User: The target is the bacterial large ribosomal subunit protein uL22.

Target sequence: MQATAILKYIHLSPQKGRLVADQIRGLPVAQALEVLQFSGKKAAGPLRKAVESAIANAEHNEGADVDELRIASVCVDHGPTTKRWRARAKGRVARIKKRTSHITVTVSDVEKASSKKAETGKDKQENK

Starting nanobody binder, numbered sequentially along its chain: EVQLVESGGGLVQAGGSLRLSCVASGIIDDSYTMAWYRQPPGNERDWVATIFSKFTLYADSVKGRFTVSRDNAKNTLYLQMNSLEPEDTATYYCWDWDRRIWGQGTLVTVSS

Backbone model:
Amino acid sequence: MQATAILKYIHLSPQKGRLVADQIRGLPVAQALEVLQFSGKKAAGPLRKAVESAIANAEHNEGADVDELRIASVCVDHGPTTKRWRARAKGRVARIKKRTSHITVTVSDVEKASSKKAETGKDKQENK
Amino acid sequence: EVQLVESGGGLVQAGGSLRLSCVASGIIDDSYTMAWYRQPPGNERDWVATIFSKFTLYADSVKGRFTVSRDNAKNTLYLQMNSLEPEDTATYYCWDWDRRIWGQGTLVTVSS
């Protein structure tokens, strides 16, 4: 079975989010949460919440055993860029651009649901 | 700001039970992810259990023996430890993942 959670409009650049997402892809959910706990990266918080939401969806919707879940996929996509203005002295306006991301986490109780791409992940697993 | 204070540790015989408490000076309701860790003498701090919302996760070494729970009204996290073994001897710490704060720890000693 699979379950997904999407967190939209996260104030986080997609590039920074993908760096942390790579650290947790494929891990059991307990290990993924532990990795995120000790990460000093800004993206760790939103990713942790996305993983937690995916776990809740898996249990609620499918009755899944949380202890058997793994991170099947983690995607961090571009969201809308928010343009803000701030009043400055004497009527000047400064424009501020804030990038957002949409975080999608899928958990599954099946180790691999499709073809294996172990080559792309081997060095990262060992480098840990 | 927020402080976590563990209590309930002590000396217990193998096969016995203990209940640890972690009282927070702020809110630790279901929106907070809380955890128990333990540090055996001379070793690194090891993960024991995590609770978020109504879900619990356990390290393999404690599954079936330990139960984590929380009382939102009292801002208190609990760890019920049953069938204790000497290797469970450690200082047990409460951890708030959202605030990234540790408690002071409570020592549990399990004698054979």

Advisor: All structures and outcomes here are computed predictions, not laboratory measurements.

User: Does Phe55→Val in the binder compromise recognition of the target?

Advisor: No, predicted recognition improves greatly, and this becomes the running best. In the binder's CDR2 loop, Phe55 lies against target Ala56, Glu59 and Val66. Valine keeps Ala56, gives up the others and reaches target Ile55. A compact, branched side chain probably fits this nonpolar patch of helix better than a broad ring.

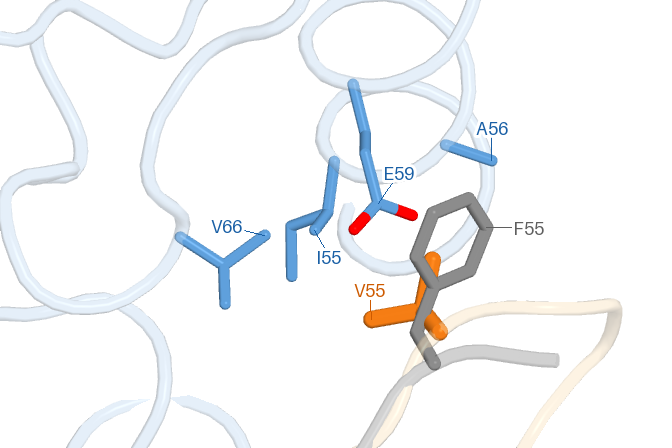
Phe55→Val beside target Ile55, Ala56, Glu59 and Val66, with the old side chain gray, the new one orange and target residues blue. The close-ups each come from a single predicted structure, whose polar contacts are dashed; the text goes by what most predictions agree on, which may be fewer bonds.

User: True or false: with Lys54→Leu + Val55→Met + Leu57→Met, the binder no longer binds as well as the running best.

Advisor: True, it is predicted to bind far less well. Before this CDR2 change, Lys54 grazes target Glu59, Val55 meets target Ile55 and Ala56, and Leu57 rests on target Val66. Afterward, the binder has no reliable placement. Flexible methionines may fit less snugly than branched side chains, but no single substitution can be blamed.

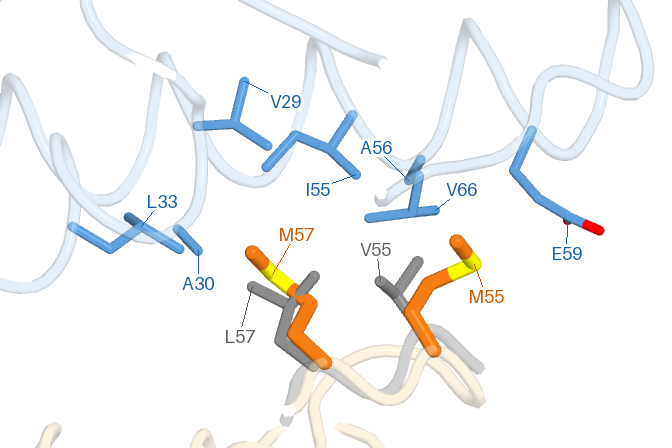
Val55→Met and Leu57→Met near target Ala30, Ile55, Ala56 and Val66.

User: What's the binding verdict on Ser53→Leu?

Advisor: Favorable: stronger predicted binding, and a new running best. The binder's Ser53, in CDR2, has no lasting contact with the target. Leucine settles against target Ala56 and forms a backbone hydrogen bond with target His60, while binder Ser31 regains a backbone hydrogen bond with target Lys49. Leucine likely extends the nonpolar contact next to Val55 and helps seat the loop.

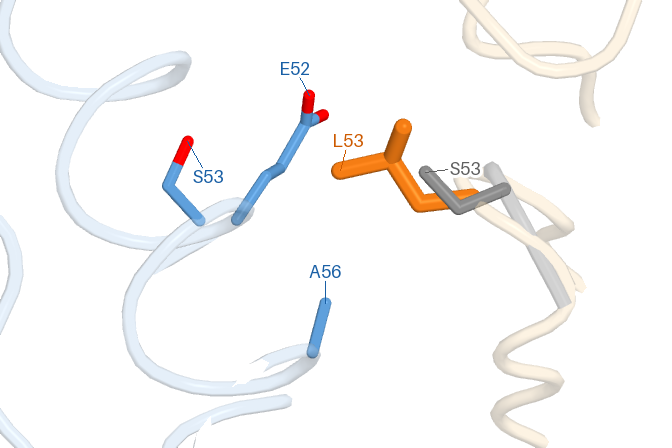
Ser53→Leu with target Glu52, Ser53 and Ala56.

User: Would Val55→Asn + Trp97→Thr + Asp98→Tyr be a gain or a loss for binding?

Advisor: A large predicted loss, with no dependable bound arrangement. Val55 gives way to a polar residue at a nonpolar patch. CDR3 loses Trp97, which hydrogen-bonds to target Gln37 and leans on it and Arg48, and also Asp98, which forms salt bridges with target Arg48 and Lys49. Any of these could matter, and this step cannot separate them.

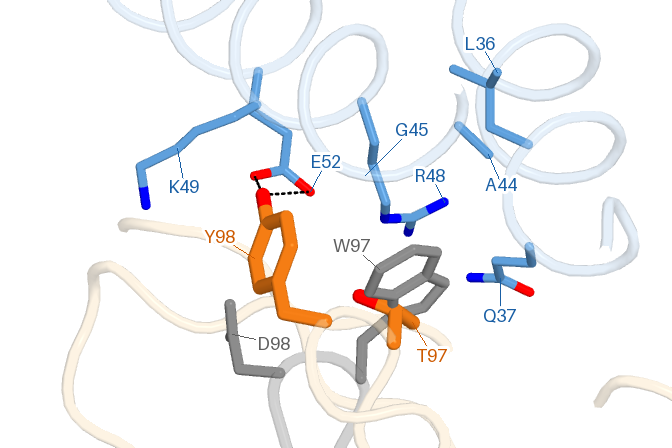
Trp97→Thr and Asp98→Tyr near target Gln37, Arg48 and Lys49.

User: Does Asp98→His compromise recognition?

Advisor: Yes, predicted recognition is compromised. Aspartate pairs with the positive charges of target Arg48 and Lys49, whereas the mostly neutral histidine only brushes Arg48. Binder Ser31 also loses its bond to Lys49. New contacts from binder Tyr37 to target Phe38 and binder Val55 to target Val66 do not compensate, suggesting that the negative charge matters.

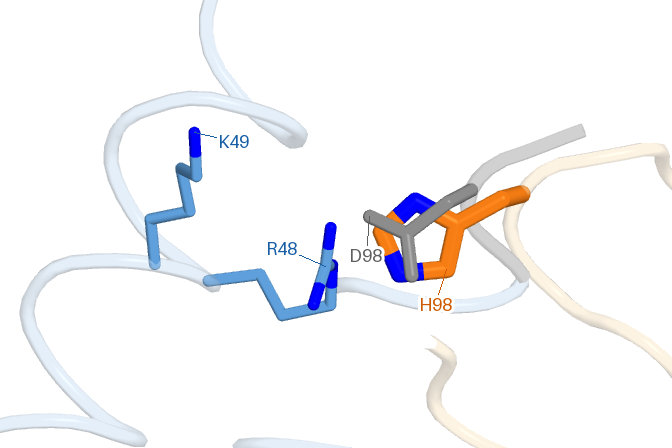
Asp98→His beside target Arg48 and Lys49.

User: True or false: with Phe52→Tyr, the binder no longer binds as well as the running best.

Advisor: True, it is expected to bind much less well. Phe52, in CDR2, nestles among target Leu33, Glu52 and Ile55. Tyrosine adds only a hydroxyl, yet the prediction no longer settles on a complex. The site may be too tight and too nonpolar to accommodate that group.

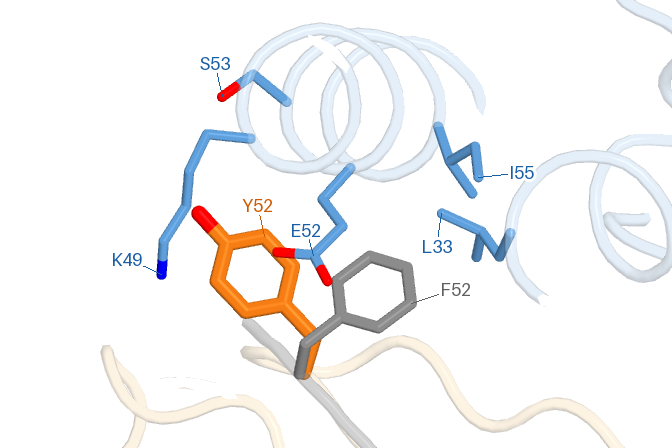
Phe52→Tyr, laid onto the earlier design's pose, with target Leu33, Glu52 and Ile55.

User: What's the binding verdict on Val55→Gly?

Advisor: Unfavorable: much weaker predicted binding, with the binder's position left uncertain. Glycine removes the side chain that touches target Ile55 and Ala56, and it may loosen the loop too. Since valine also beats phenylalanine, this position seems to need a moderate amount of nonpolar bulk.

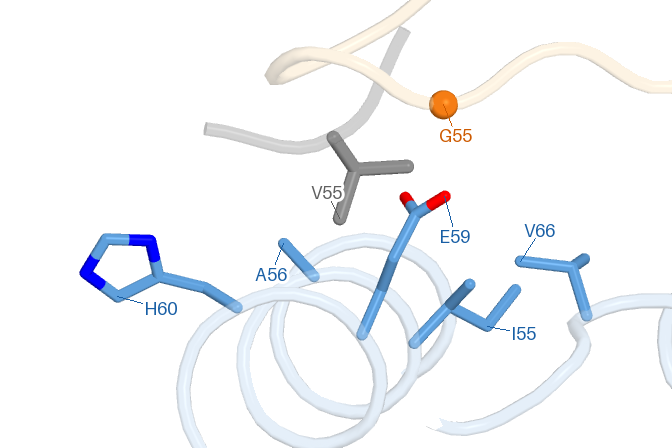
Val55→Gly near target Ile55, Ala56, Glu59 and Val66.

User: Would Leu53→Tyr be a gain or a loss?

Advisor: A loss, as modelled. Tyrosine still contacts target Ala56, but the backbone hydrogen bond with target His60 disappears, and binder Val55 now touches target Glu59. The larger ring may nudge CDR2 out of the position that leucine supports.

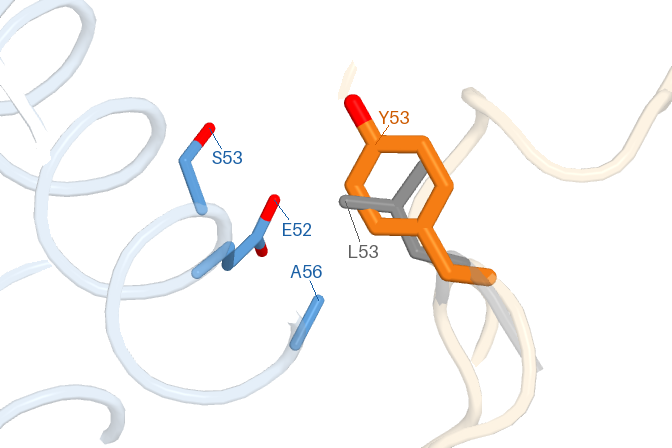
Leu53→Tyr with target Glu52, Ser53 and Ala56.

User: Does Phe52→Lys compromise recognition?

Advisor: Yes, predicted recognition is severely compromised, and no trustworthy placement emerges. Lysine might seem a natural partner for target Glu52, but the phenylalanine it replaces also lies against target Leu33 and Ile55. A flexible, charged chain is probably a poor replacement for a flat ring between those hydrocarbon side chains.

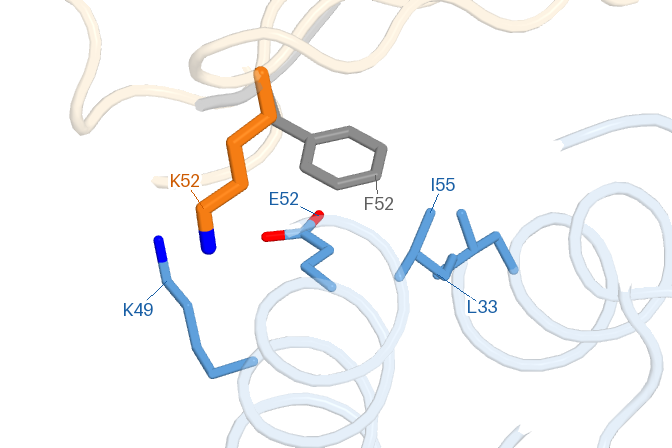
Phe52→Lys, laid onto the earlier design's pose, with target Leu33, Lys49, Glu52 and Ile55.

User: True or false: with Thr33→Asp, the binder no longer binds as well as the running best.

Advisor: False; it is predicted to bind about as well, so the running best stays. Thr33, in CDR1, hydrogen-bonds to target Arg48 and Glu52. Aspartate makes a salt bridge with Arg48 but puts its negative charge near that of Glu52, which binder Leu53 now also touches. The attraction and repulsion plausibly cancel.

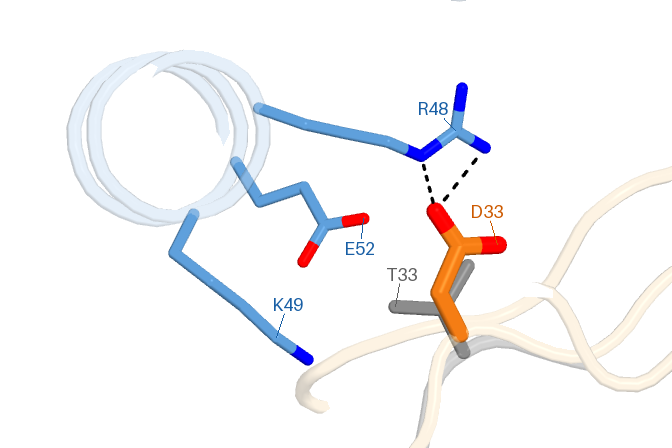
Thr33→Asp beside target Arg48, Lys49 and Glu52.

User: What's the binding verdict on Thr33→Ile?

Advisor: Unfavorable: far weaker predicted binding, without a well-defined complex. Isoleucine is branched like threonine, but it is larger and lacks the hydroxyl for bonding to target Arg48 and Glu52. Given that aspartate is tolerated, these charged residues appear to need a small polar partner.

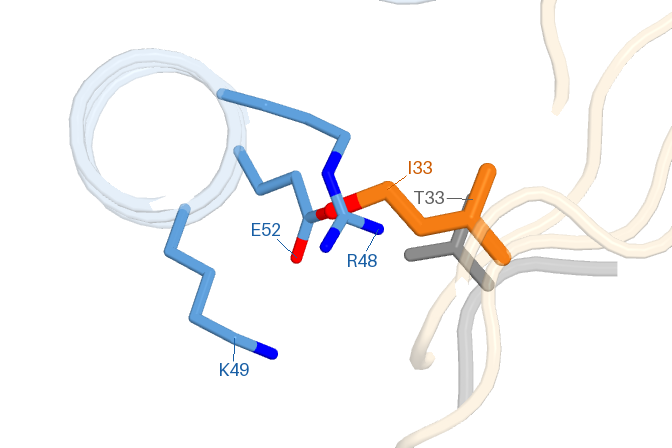
Thr33→Ile beside target Arg48, Lys49 and Glu52.

User: Would Ser31→Trp be a gain or a loss?

Advisor: A predicted loss. This CDR1 position hydrogen-bonds to target Lys49 through the backbone both before and after, and the large ring finds no new partner. The contacts do not explain the decline.

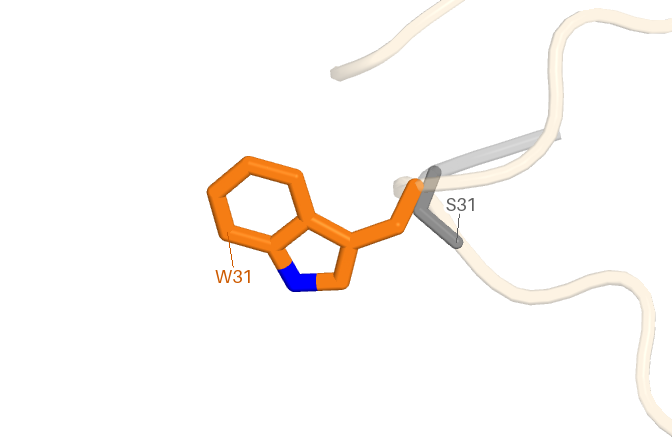
Ser31→Trp, with no target residue close enough to be drawn.

User: Does Phe52→Met compromise recognition?

Advisor: Yes, predicted recognition suffers badly, and it is unclear where the binder sits. Methionine is nonpolar, so that property alone seems insufficient against target Leu33, Glu52 and Ile55. Together with the tyrosine and lysine results, this suggests the site depends on the shape of phenylalanine's rigid, unsubstituted ring.

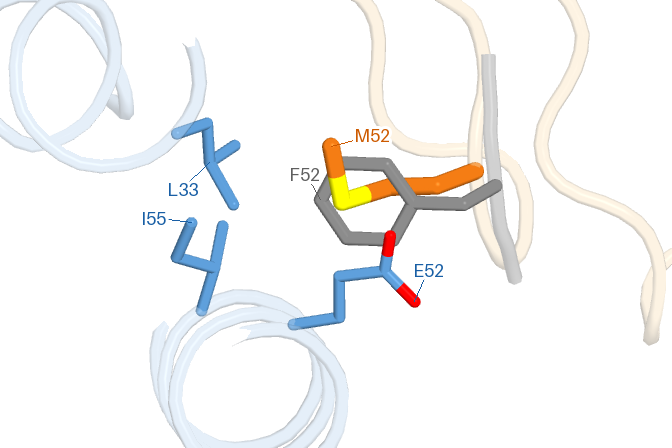
Phe52→Met with target Leu33, Glu52 and Ile55.

User: True or false: with Ser31→Gly + Phe52→Ala + Leu57→Lys, the binder no longer binds as well as the running best.

Advisor: True, computed binding is far weaker, with no credible docking position. The step alters the residue whose backbone bonds to target Lys49, strips the ring from beside target Leu33 and Ile55, and puts a charge where leucine meets target Val66. Losing Phe52 could be enough, judging by its other replacements, but the effects are not separated here.

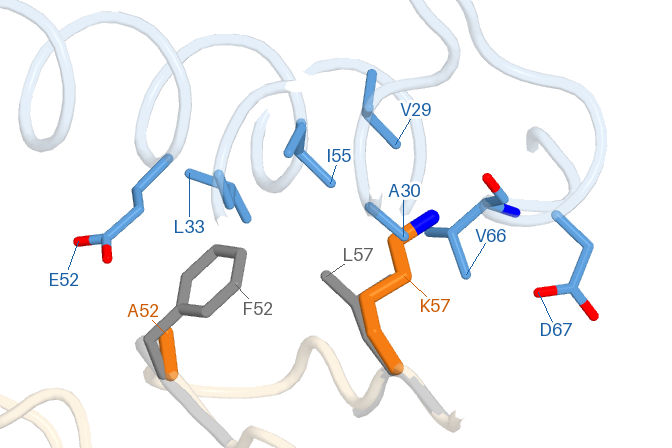
Phe52→Ala and Leu57→Lys, laid onto the earlier design's pose, near target Leu33, Ile55 and Val66.

User: What's the binding verdict on Ser31→Thr + Trp97→Pro + Arg100→Asn?

Advisor: Favorable: stronger predicted binding, and all three carry forward into the running best. Thr31 keeps the backbone bond to target Lys49. Pro97 lies against target Gln37 and Arg48 as tryptophan does, though without the hydrogen bond to Gln37. Neither arginine nor asparagine at CDR3 position 100 holds a steady contact.

Elsewhere, binder Tyr37 and Trp95 gain contact with target Phe38, and binder Leu57 with target Ala30. The binder may be settling more closely overall, but no one substitution can take the credit.

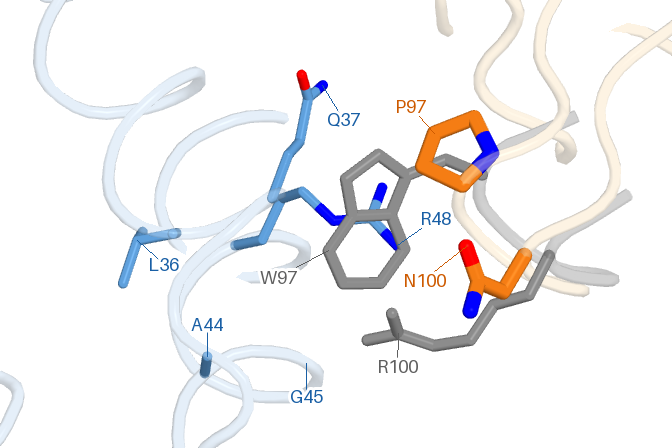
Trp97→Pro and Arg100→Asn near target Leu36, Gln37 and Arg48.

User: Would Thr31→Ser + Trp95→Ser + Pro97→Trp be a gain or a loss?

Advisor: A predicted gain, making this the running best. Ser31 retains the backbone bond to target Lys49. In CDR3, Ser95 gives up tryptophan's contacts with target Gln37 and Phe38. The restored Trp97 covers Gln37 and Arg48, as proline does, but also reaches target Leu33 and makes backbone hydrogen bonds with Gln37 and Arg48.

Binder Asn100 now hydrogen-bonds to target Gln37, while framework Trp47 and Lys63 meet target Glu34 and Asp67, respectively. Removing the bulk at 95 may let CDR3 sit closer, though that substitution is never tried alone.

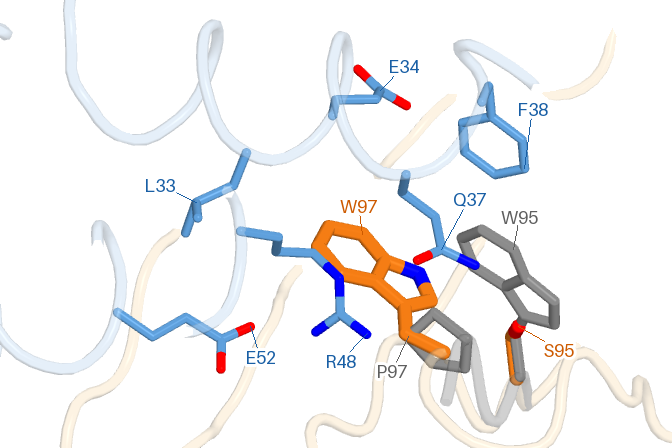
Trp95→Ser and Pro97→Trp near target Leu33, Gln37, Phe38 and Arg48.

User: Which design is best overall?

Advisor: The one from that last step. It carries Ser53→Leu + Phe55→Val + Trp95→Ser + Arg100→Asn relative to the start, and is predicted to bind far better, with a confidently modelled interface.

Final sequence: EVQLVESGGGLVQAGGSLRLSCVASGIIDDSYTMAWYRQPPGNERDWVATIFLKVTLYADSVKGRFTVSRDNAKNTLYLQMNSLEPEDTATYYCSDWDRNIWGQGTLVTVSS

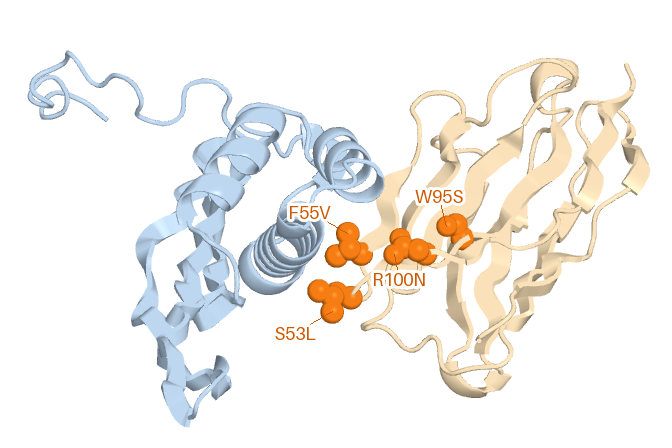
The whole final complex, with the target pale blue, the binder pale orange and the side chains that differ from the start as orange spheres.

User: What does this target want from a binder?

Advisor: The predictions favor a closely fitted, nonpolar CDR2 against the target's helices. That means phenylalanine at binder position 52 against target Leu33, Glu52 and Ile55, with leucine at 53 and valine at 55 over target Ala56. Binder Leu57 contacts target Ala30 and Val66, though it is never varied alone.

At the target's charged patch of Arg48, Lys49 and Glu52, they favor a small polar residue at binder position 33, either threonine or aspartate, and a negative charge at 98. Position 31 contributes through its backbone, and serine or threonine appears in the better designs. Around target Gln37, the best design uses Trp97 and Asn100, with Ser95 and Asn100 supported only in combination. Framework Tyr37, Trp47 and Trp102 cover target Ala30, Glu34 and Phe38, and binder Lys63 forms a salt bridge with target Asp67, though none of these is varied.

The predictions argue against replacing binder Phe52, even with tyrosine or methionine. They also disfavor large rings at 31, 53 and 55, glycine at 55, a nonpolar residue like isoleucine at 33, and giving up the charge at 98.